Designing a minibinder for a bacterial MoaD/ThiS family protein

The target is a bacterial MoaD/ThiS family protein, possibly one domain of it. Its binding site spans strands, loops and helices, mixing hydrophobic and basic side chains.

Target sequence: MKIDVSLKGRFKDVFQVPDPLHVELRDGGNIRDLLNLLCEKNEPGTDIFYNRDMRLKPNVTVTRNGRFIIHLNWLDTSLSDGDNVAVFTLHCGG

Starting binder, 85 residues: HLMALLQRELNRSPRMSLRELRQAIRRVERGFAREAGSLSEDEFDFVIAFLRDIIPVVRRRFGSRGARLVRRIQALLRRVQRAQQ

Folding the sequences together gives this model.
């Protein structure tokens, strides 16, 4: 299935990827699968999105089709063909 | 600071009462009024996403009791979208 990914904030500058980035993911994949795939393709690996305990970093926020995954099923939120995923990495203190 | 406020309110939102959500929206409204002229495009996108996303949260959890809050959020969303232009 095809997923459109928008990397916001510092990711735009660091990764130099198109907006949207077109990603091919297996049918039945979820947000965790998508984020992990993005980690595989980029040099710092899991440290892009995750703390050492493999929890999502507090400054990383994710939407599926404009809905924040904290209001859905978190990292287990299902994806479908043509879904839009935005990943915000806000550079604010705290 | 509006972005820090939004992250905090988003993280707390699954557990907020209707009263707490109403108060959170008022804080967001005041923060937006204060900071709108300095927001980047990505920051506008985040504000819009927050306001769009919280509407179905209010509807699902509170039904008709949340209707006035939904109308307030929709009005704020329109203000934010106009300011983005």
């Amino acid at each position: 299935m095809k997923i459109d990914v928008s990397l916001k904030g510092r990711f735009k500058d660091v990764f130099q990827v198109p907006d949207p980035l077109h990603v091919e993911l297996r049918d039945g994949g979820n947000i965790r699968d998508l984020l992990n795939l993005l980690c595989e393709k980029n040099e710092p690996g899991t440290d892009i999105f995750y703390n050492r305990d493999m929890r999502l970093k507090p400054n990383v926020t994710v939407t599926r089709n404009g809905r924040f995954i904290i209001h859905l099923n978190w990292l287990d939120t299902s994806l479908s063909d043509g879904d839009n995923v935005a990943v915000f990495t806000l550079h604010c203190g705290g | 600071h509006l972005m820090a406020l939004l992250q905090r309110e988003l993280n707390r939102s699954p557990r907020m009462s209707l009263r707490e959500l109403r108060q959170a929206i008022r804080r967001v409204e005041r923060g937006f009024a204060r900071e709108a002229g300095s927001l980047s495009e990505d920051e506008f996108d985040f504000v819009i996403a927050f306001l769009r996303d919280i509407i179905p949260v209010v509807r699902r959890r509170f039904g008709s009791r949340g209707a006035r809050l939904v109308r307030r959020i929709q009005a704020l969303l329109r203000r934010v979208q106009r300011a983005q232009q």

All structures and binding outcomes here are computed rather than measured, so they may be mistaken.

Initially, the binder's helix 1 sets Gln7, Leu10, Ser13 and Pro14 against target Leu90, Phe68, Ile70 and His71. Its helix 3 runs from target Lys8 and Lys12, across Phe88 and Phe68, to Arg67 and His71. Each round mutates the working design, the best so far, and is compared with it. Mutations are discarded unless stated otherwise.

1. Suppose p.Asn11Pro/p.Asp42Glu/p.Ala49Leu were present: would the binder be poorer? Yes, it is predicted to be. Glu42 keeps aspartate's salt bridge to target Lys12 but loses Lys8 and Gly9, and binder Asp45 loses its bridge to target Lys8. Leu49 adds contact with target Phe88. Proline may strain helix 1, though no mutation is isolated.

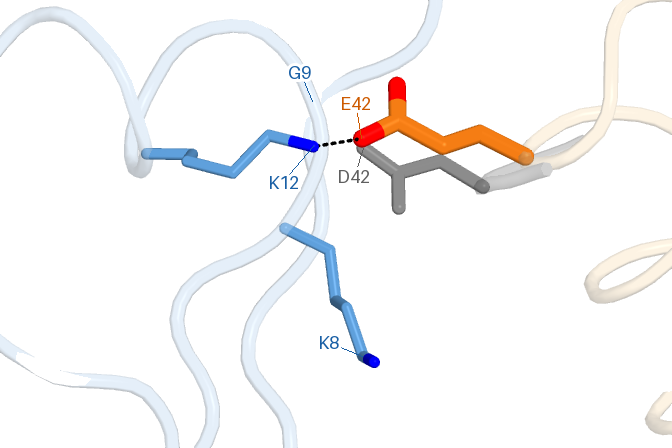
p.Asp42Glu, old side chain gray and new orange, with target Lys8, Gly9 and Lys12 in blue. In every panel, a dashed line is a polar contact in that particular model; some don't hold up in repeat predictions, and the text doesn't count them.

2. Is p.Asp42Lys/p.Ile54Leu something I'd regret ordering? Probably; predicted binding gets worse. Lys42 holds none of aspartate's contacts, plausibly because target Lys8 and Lys12 repel another positive charge. Binder residue 54 only grazes target His71 in either form.

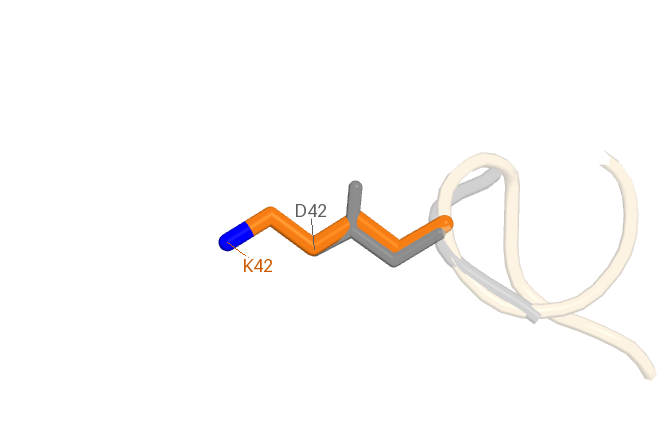
p.Asp42Lys, with the old binder laid onto the new pose and no target residue near enough to draw.

3. Is binding impaired by p.His1Ser/p.Asp42Glu? Not at all; it is predicted to improve, and both mutations enter the working design. Ser1, at the binder's tip, brushes target Cys92, where histidine made no steady contact. Glu42 retains target Lys8 and Gly9, but the Lys12 salt bridge goes, as does binder Asp45's to target Lys8. These contacts do not explain the gain.

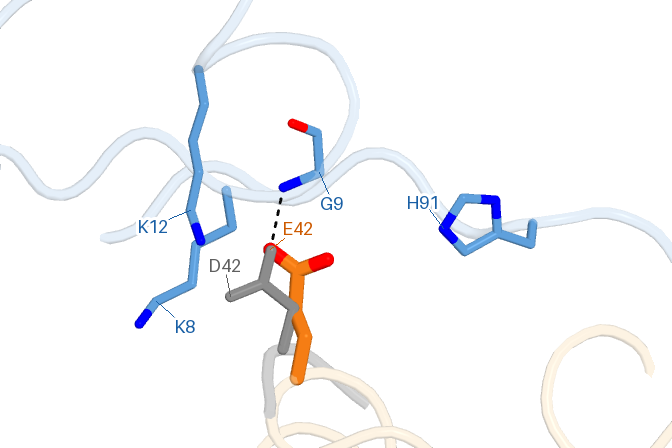
p.Asp42Glu beside target Lys8, Gly9, Lys12 and His91.

4. Pick the word for binding with p.Glu43Gly/p.Pro56Glu/p.Arg60Glu: stronger or weaker? Stronger, by prediction, and all three are kept. Glu60 forms a salt bridge with target Arg67, which the like-charged arginine did not engage. Glu56 lies against Arg67 as proline did and may suit helix 3 better; position 43 stays off the interface. Binder Glu42 moves its hydrogen bond from the target's Gly9 backbone to Thr89's. The credit cannot be divided.

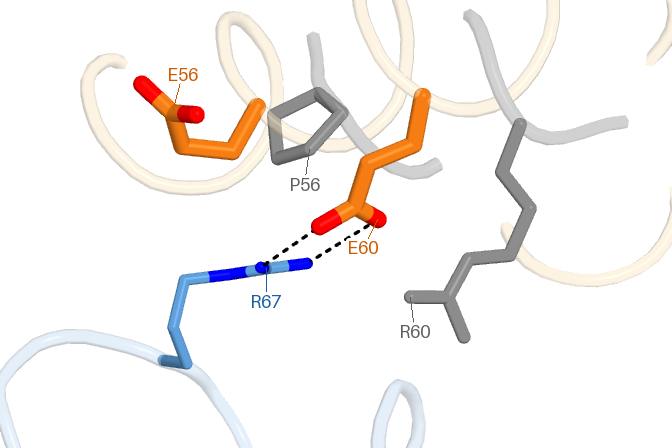
p.Pro56Glu/p.Arg60Glu beside target Arg67.

5. Suppose the binder carried p.Gln7Arg/p.Arg19Ala: would it bind less well? Yes, according to the prediction. Gln7 hydrogen-bonds to the backbone of target Pro58 and rests on Leu90, whereas the longer arginine only skims them. That loss seems the likelier cause, since position 19, in helix 2, has no steady target contact.

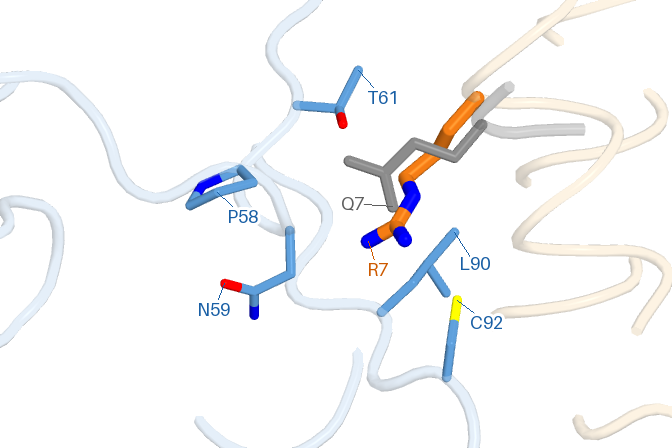
p.Gln7Arg near target Pro58, Asn59, Thr61 and Leu90.

6. Would I regret ordering p.Gln7Arg/p.Asn11Thr/p.Glu60Ile? Probably; modelled binding declines. Thr11 sits closer against target Ile70 than asparagine did, but Arg7 again gives up the bond to target Pro58, and Ile60 cannot pair with target Arg67. The polar losses may outweigh the added packing.

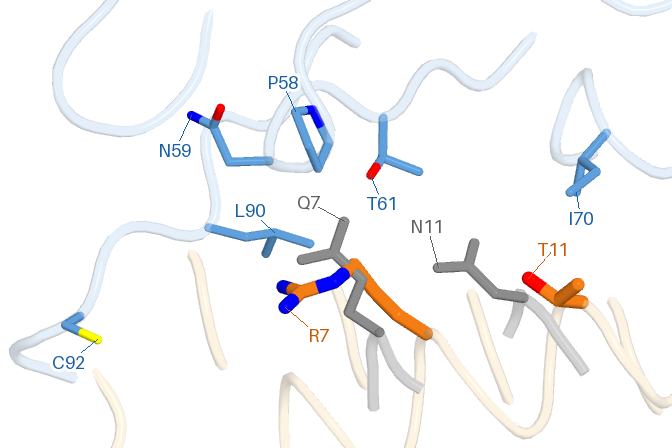
p.Gln7Arg/p.Asn11Thr near target Pro58, Thr61, Ile70 and Leu90.

7. Does p.Glu41Leu/p.Glu42Ser/p.Glu56Asp impair binding? Yes, it is expected to. Leu41 forfeits glutamate's salt bridge to target Lys12. Ser42, apparently too short, merely brushes target Gly9 and loses Lys8 and Thr89. Asp56 still meets target Arg67.

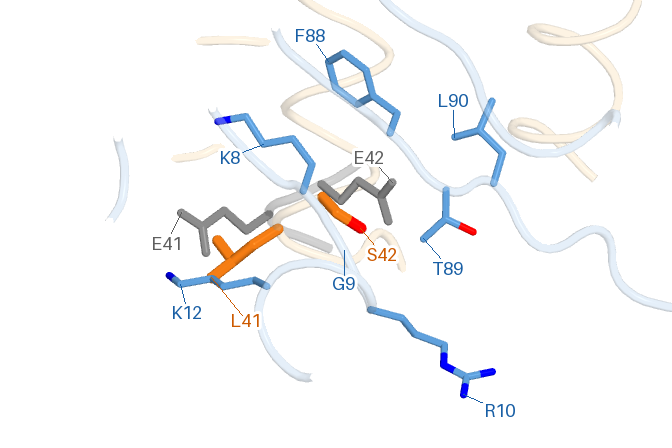
p.Glu41Leu/p.Glu42Ser near target Lys8, Gly9, Lys12 and Thr89.

8. Stronger or weaker: which describes binding with p.Ala4Val/p.Val57Thr? Weaker, as computed. Val4 firms up contact with target Cys92, while Thr57 keeps target His71 and adds a hydrogen bond to Arg67. Losses elsewhere may offset these gains: binder Glu42 and Asp53 stop packing against target Thr89 and Arg67, respectively.

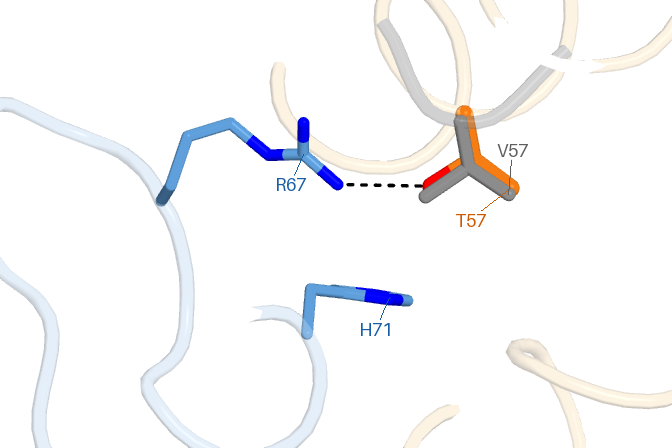
p.Val57Thr beside target Arg67 and His71.

9. Suppose p.Phe46Leu/p.Asp53Asn were present: would the binder be poorer? Yes, far poorer in the prediction. No reliable pose emerges, so only the old contacts offer clues. Phe46 spans target Thr61, Phe68, Phe88 and Leu90, which leucine may cover less fully. Asp53 hydrogen-bonds to target His71 and the Phe68 backbone, and makes a salt bridge with Arg67 that neutral asparagine cannot.

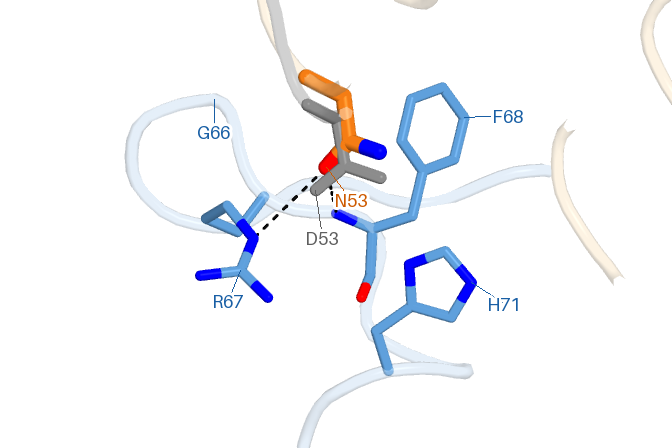
p.Asp53Asn near target Gly66, Arg67, Phe68 and His71.

10. Is p.Glu42Thr/p.Ala49Trp/p.Asp53Asn an order I'd regret? Very likely; predicted binding is much worse. Where alanine touched target Phe68, Trp49 also reaches target Thr63, Ala86 and Phe88, and the pose shifts, perhaps to accommodate its bulk. Asn53 replaces the salt bridge to target Arg67 with a hydrogen bond, and Thr42 loses the bond to target Thr89.

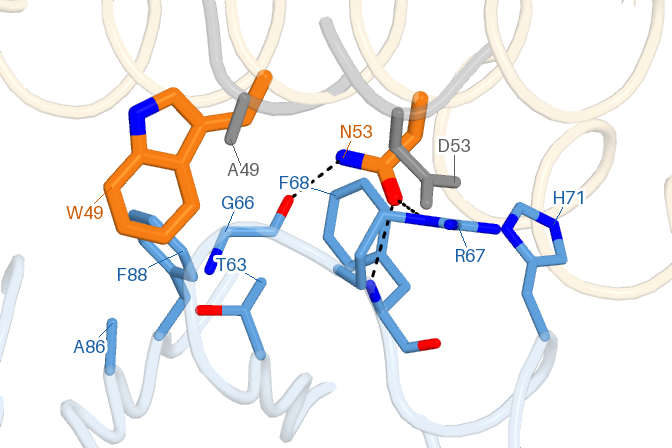
p.Ala49Trp/p.Asp53Asn near target Thr63, Arg67, Phe68 and Phe88.

11. Is binding impaired by p.Phe46Met/p.Val57Asn? Yes, severely, as modelled. Met46 keeps target Phe68 and Leu90 but loses Thr61 and Phe88, suggesting that a flexible chain substitutes poorly for a broad ring. Asn57 still meets target His71, now with a polar group, while binder Glu42 lets go of target Lys8 and Thr89.

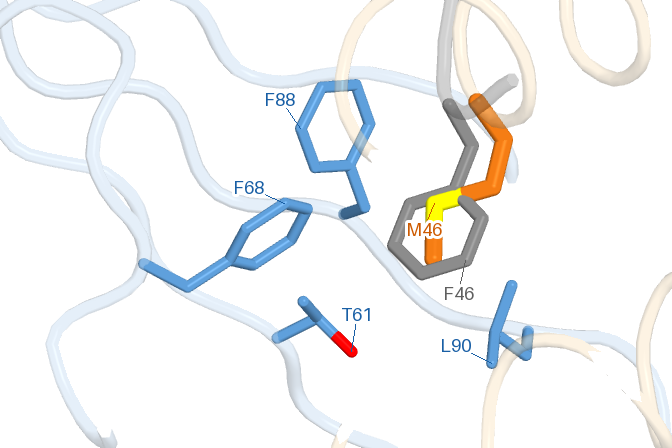
p.Phe46Met near target Thr61, Phe68, Phe88 and Leu90.

12. Pick the word for binding with p.Glu42Met/p.Ala49Ile/p.Val57Glu: stronger or weaker? Weaker, by prediction. Ile49 adds contact with target Phe88, and Glu57 gains a salt bridge to target Arg67. Met42, however, leaves target Lys8, Gly9 and Thr89 for Phe88 and Leu90, and hydrophobic contact may not repay the lost hydrogen bond.

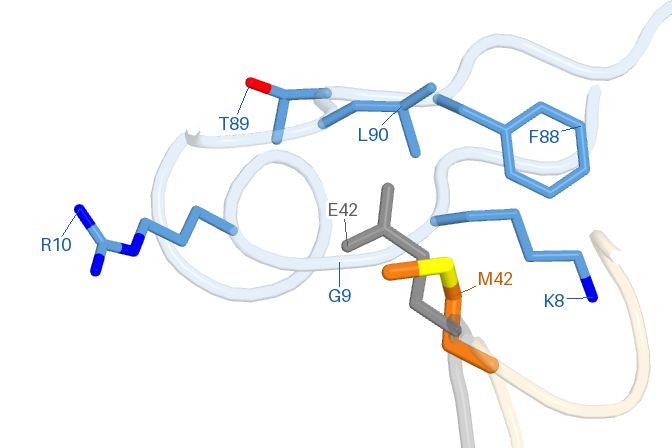
p.Glu42Met near target Lys8, Phe88, Thr89 and Leu90.

13. Suppose the binder had p.Asp45Ile/p.Val57Thr/p.Glu60Arg: would it bind less well? Yes, far less well, as computed. Ile45 trades a salt bridge with target Lys8 for contact with Phe88, and Arg60 replaces another bridge with a positive charge beside target Arg67. Thr57 hydrogen-bonds to that arginine but leaves target His71. Lost charge pairing is a plausible cause.

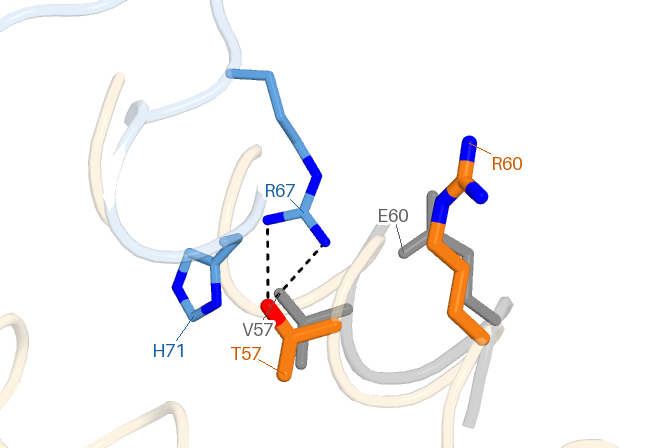
p.Val57Thr/p.Glu60Arg beside target Arg67 and His71.

14. Would I regret ordering p.Pro14Gly/p.Asp53Ile? Very likely; expected binding falls sharply, and the binder cannot be placed with confidence. Glycine lacks the ring that Pro14 lays against target Ile70 and His71. Isoleucine's side chain can make neither Asp53's salt bridge nor its hydrogen bonds. Either loss could matter.

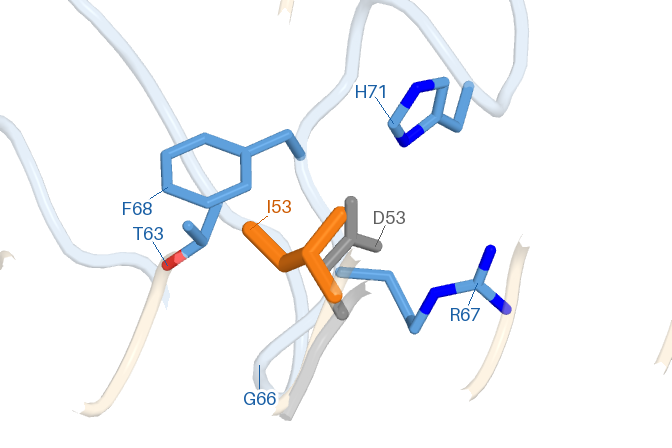
p.Asp53Ile, laid onto the earlier design's pose, near target Arg67, Phe68 and His71.

15. Does p.Glu42Leu/p.Glu56Asp impair binding? Yes, in the prediction. Asp56 gains a salt bridge to target Arg67. Leu42 keeps target Lys8 and Gly9 and adds Phe88, but cannot hydrogen-bond to Thr89, hinting that glutamate supplies more than bulk.

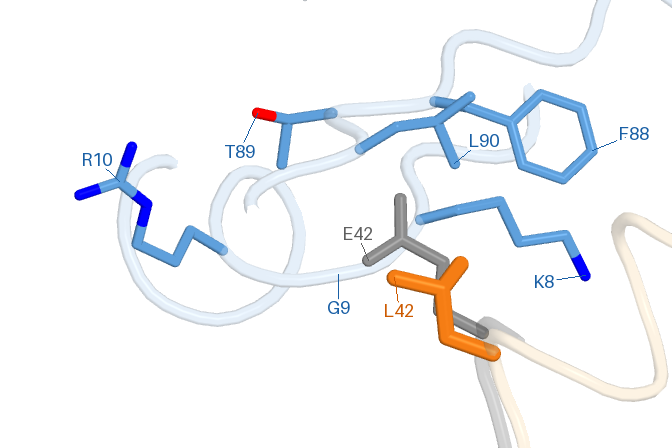
p.Glu42Leu near target Lys8, Gly9, Phe88 and Thr89.

16. Stronger or weaker: which fits binding with p.Ser13Leu/p.Pro14Ser? Much weaker, as modelled. Leu13 leans on target His71 without serine's hydrogen bond, while Ser14 loses target Ile70 and scarcely reaches His71. This end of helix 1 seems to rely on the hydroxyl, the proline ring or both.

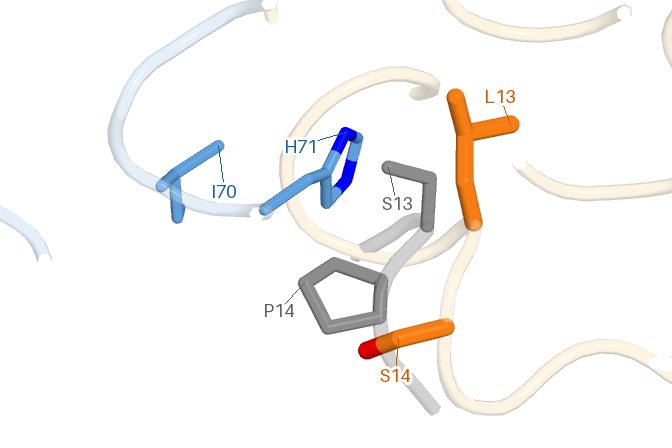
p.Ser13Leu/p.Pro14Ser beside target Ile70 and His71.

17. Suppose p.Phe46Arg/p.Glu60Gln were present: would the binder be poorer? Yes, it is predicted to be far poorer. In a shifted pose, Arg46 bonds to the target's Thr89 backbone but loses Thr61 and Phe68; its charge probably suits this hydrophobic patch badly. Neutral Gln60 also gives up the salt bridge to target Arg67.

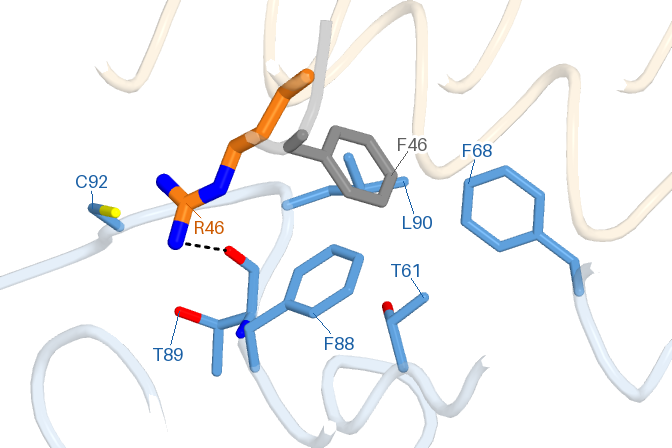
p.Phe46Arg near target Thr61, Phe68, Phe88, Thr89 and Leu90.

18. Is p.Leu10Glu/p.Glu41Leu/p.Glu56Lys something I'd regret ordering? Very likely; computed binding is far worse, with no dependable pose. Judging from the old contacts, Glu10 would put charge against hydrophobic target Phe68 and Ile70, Leu41 would lose the bridge to target Lys12, and Lys56 might repel target Arg67.

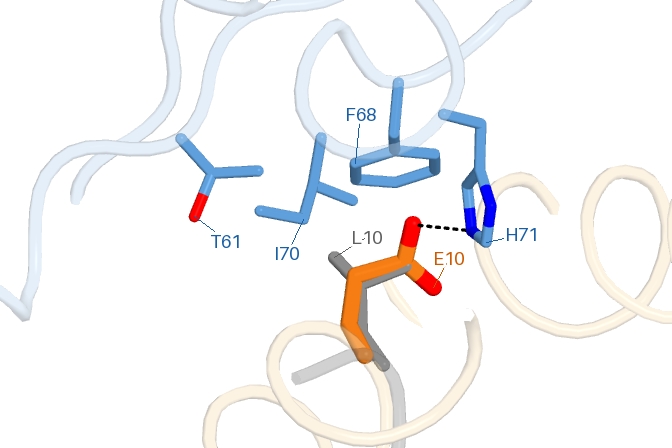
p.Leu10Glu near target Thr61, Phe68, Ile70 and His71.

The best design overall comes from round 4 and carries p.His1Ser/p.Asp42Glu/p.Glu43Gly/p.Pro56Glu/p.Arg60Glu. It is predicted to bind far better than the start, with a confidently modelled interface.

Final sequence: SLMALLQRELNRSPRMSLRELRQAIRRVERGFAREAGSLSEEGFDFVIAFLRDIIEVVRERFGSRGARLVRRIQALLRRVQRAQQ

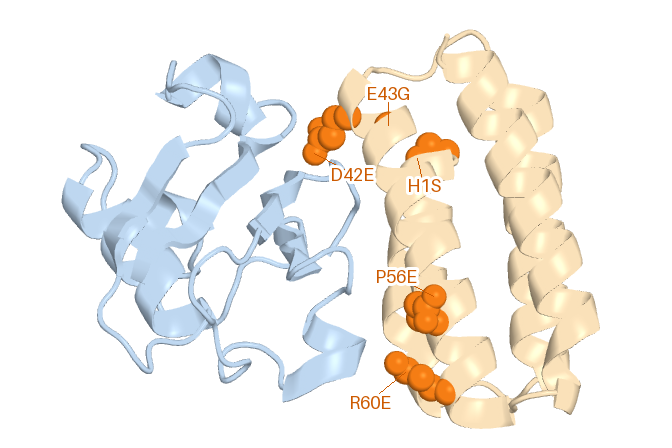
The final complex, target pale blue and binder pale orange, with side chains that differ from the start as orange spheres.

Because the mutations come in groups, preferences at single positions are inferences. The predictions favor a hydrophobic center: aromatic Phe46 across target Thr61, Phe68, Phe88 and Leu90, small Ala49 on target Phe68, and Leu10, Pro14 and Val57 over target Phe68, Ile70 and His71. Alongside it, binder Gln7 and Ser13 supply hydrogen bonds to the target's Pro58 backbone and His71, respectively.

They also favor acids along helix 3. Glu41 and Asp45 pair with target Lys12 and Lys8, Glu42 reaches the target's Thr89 backbone, and Asp53, Glu56 and Glu60 surround target Arg67. They argue against positive charge facing those basic residues, charge at binder positions 10 and 46, extra bulk at 49, and trading established hydrogen bonds or salt bridges for more hydrophobic contact.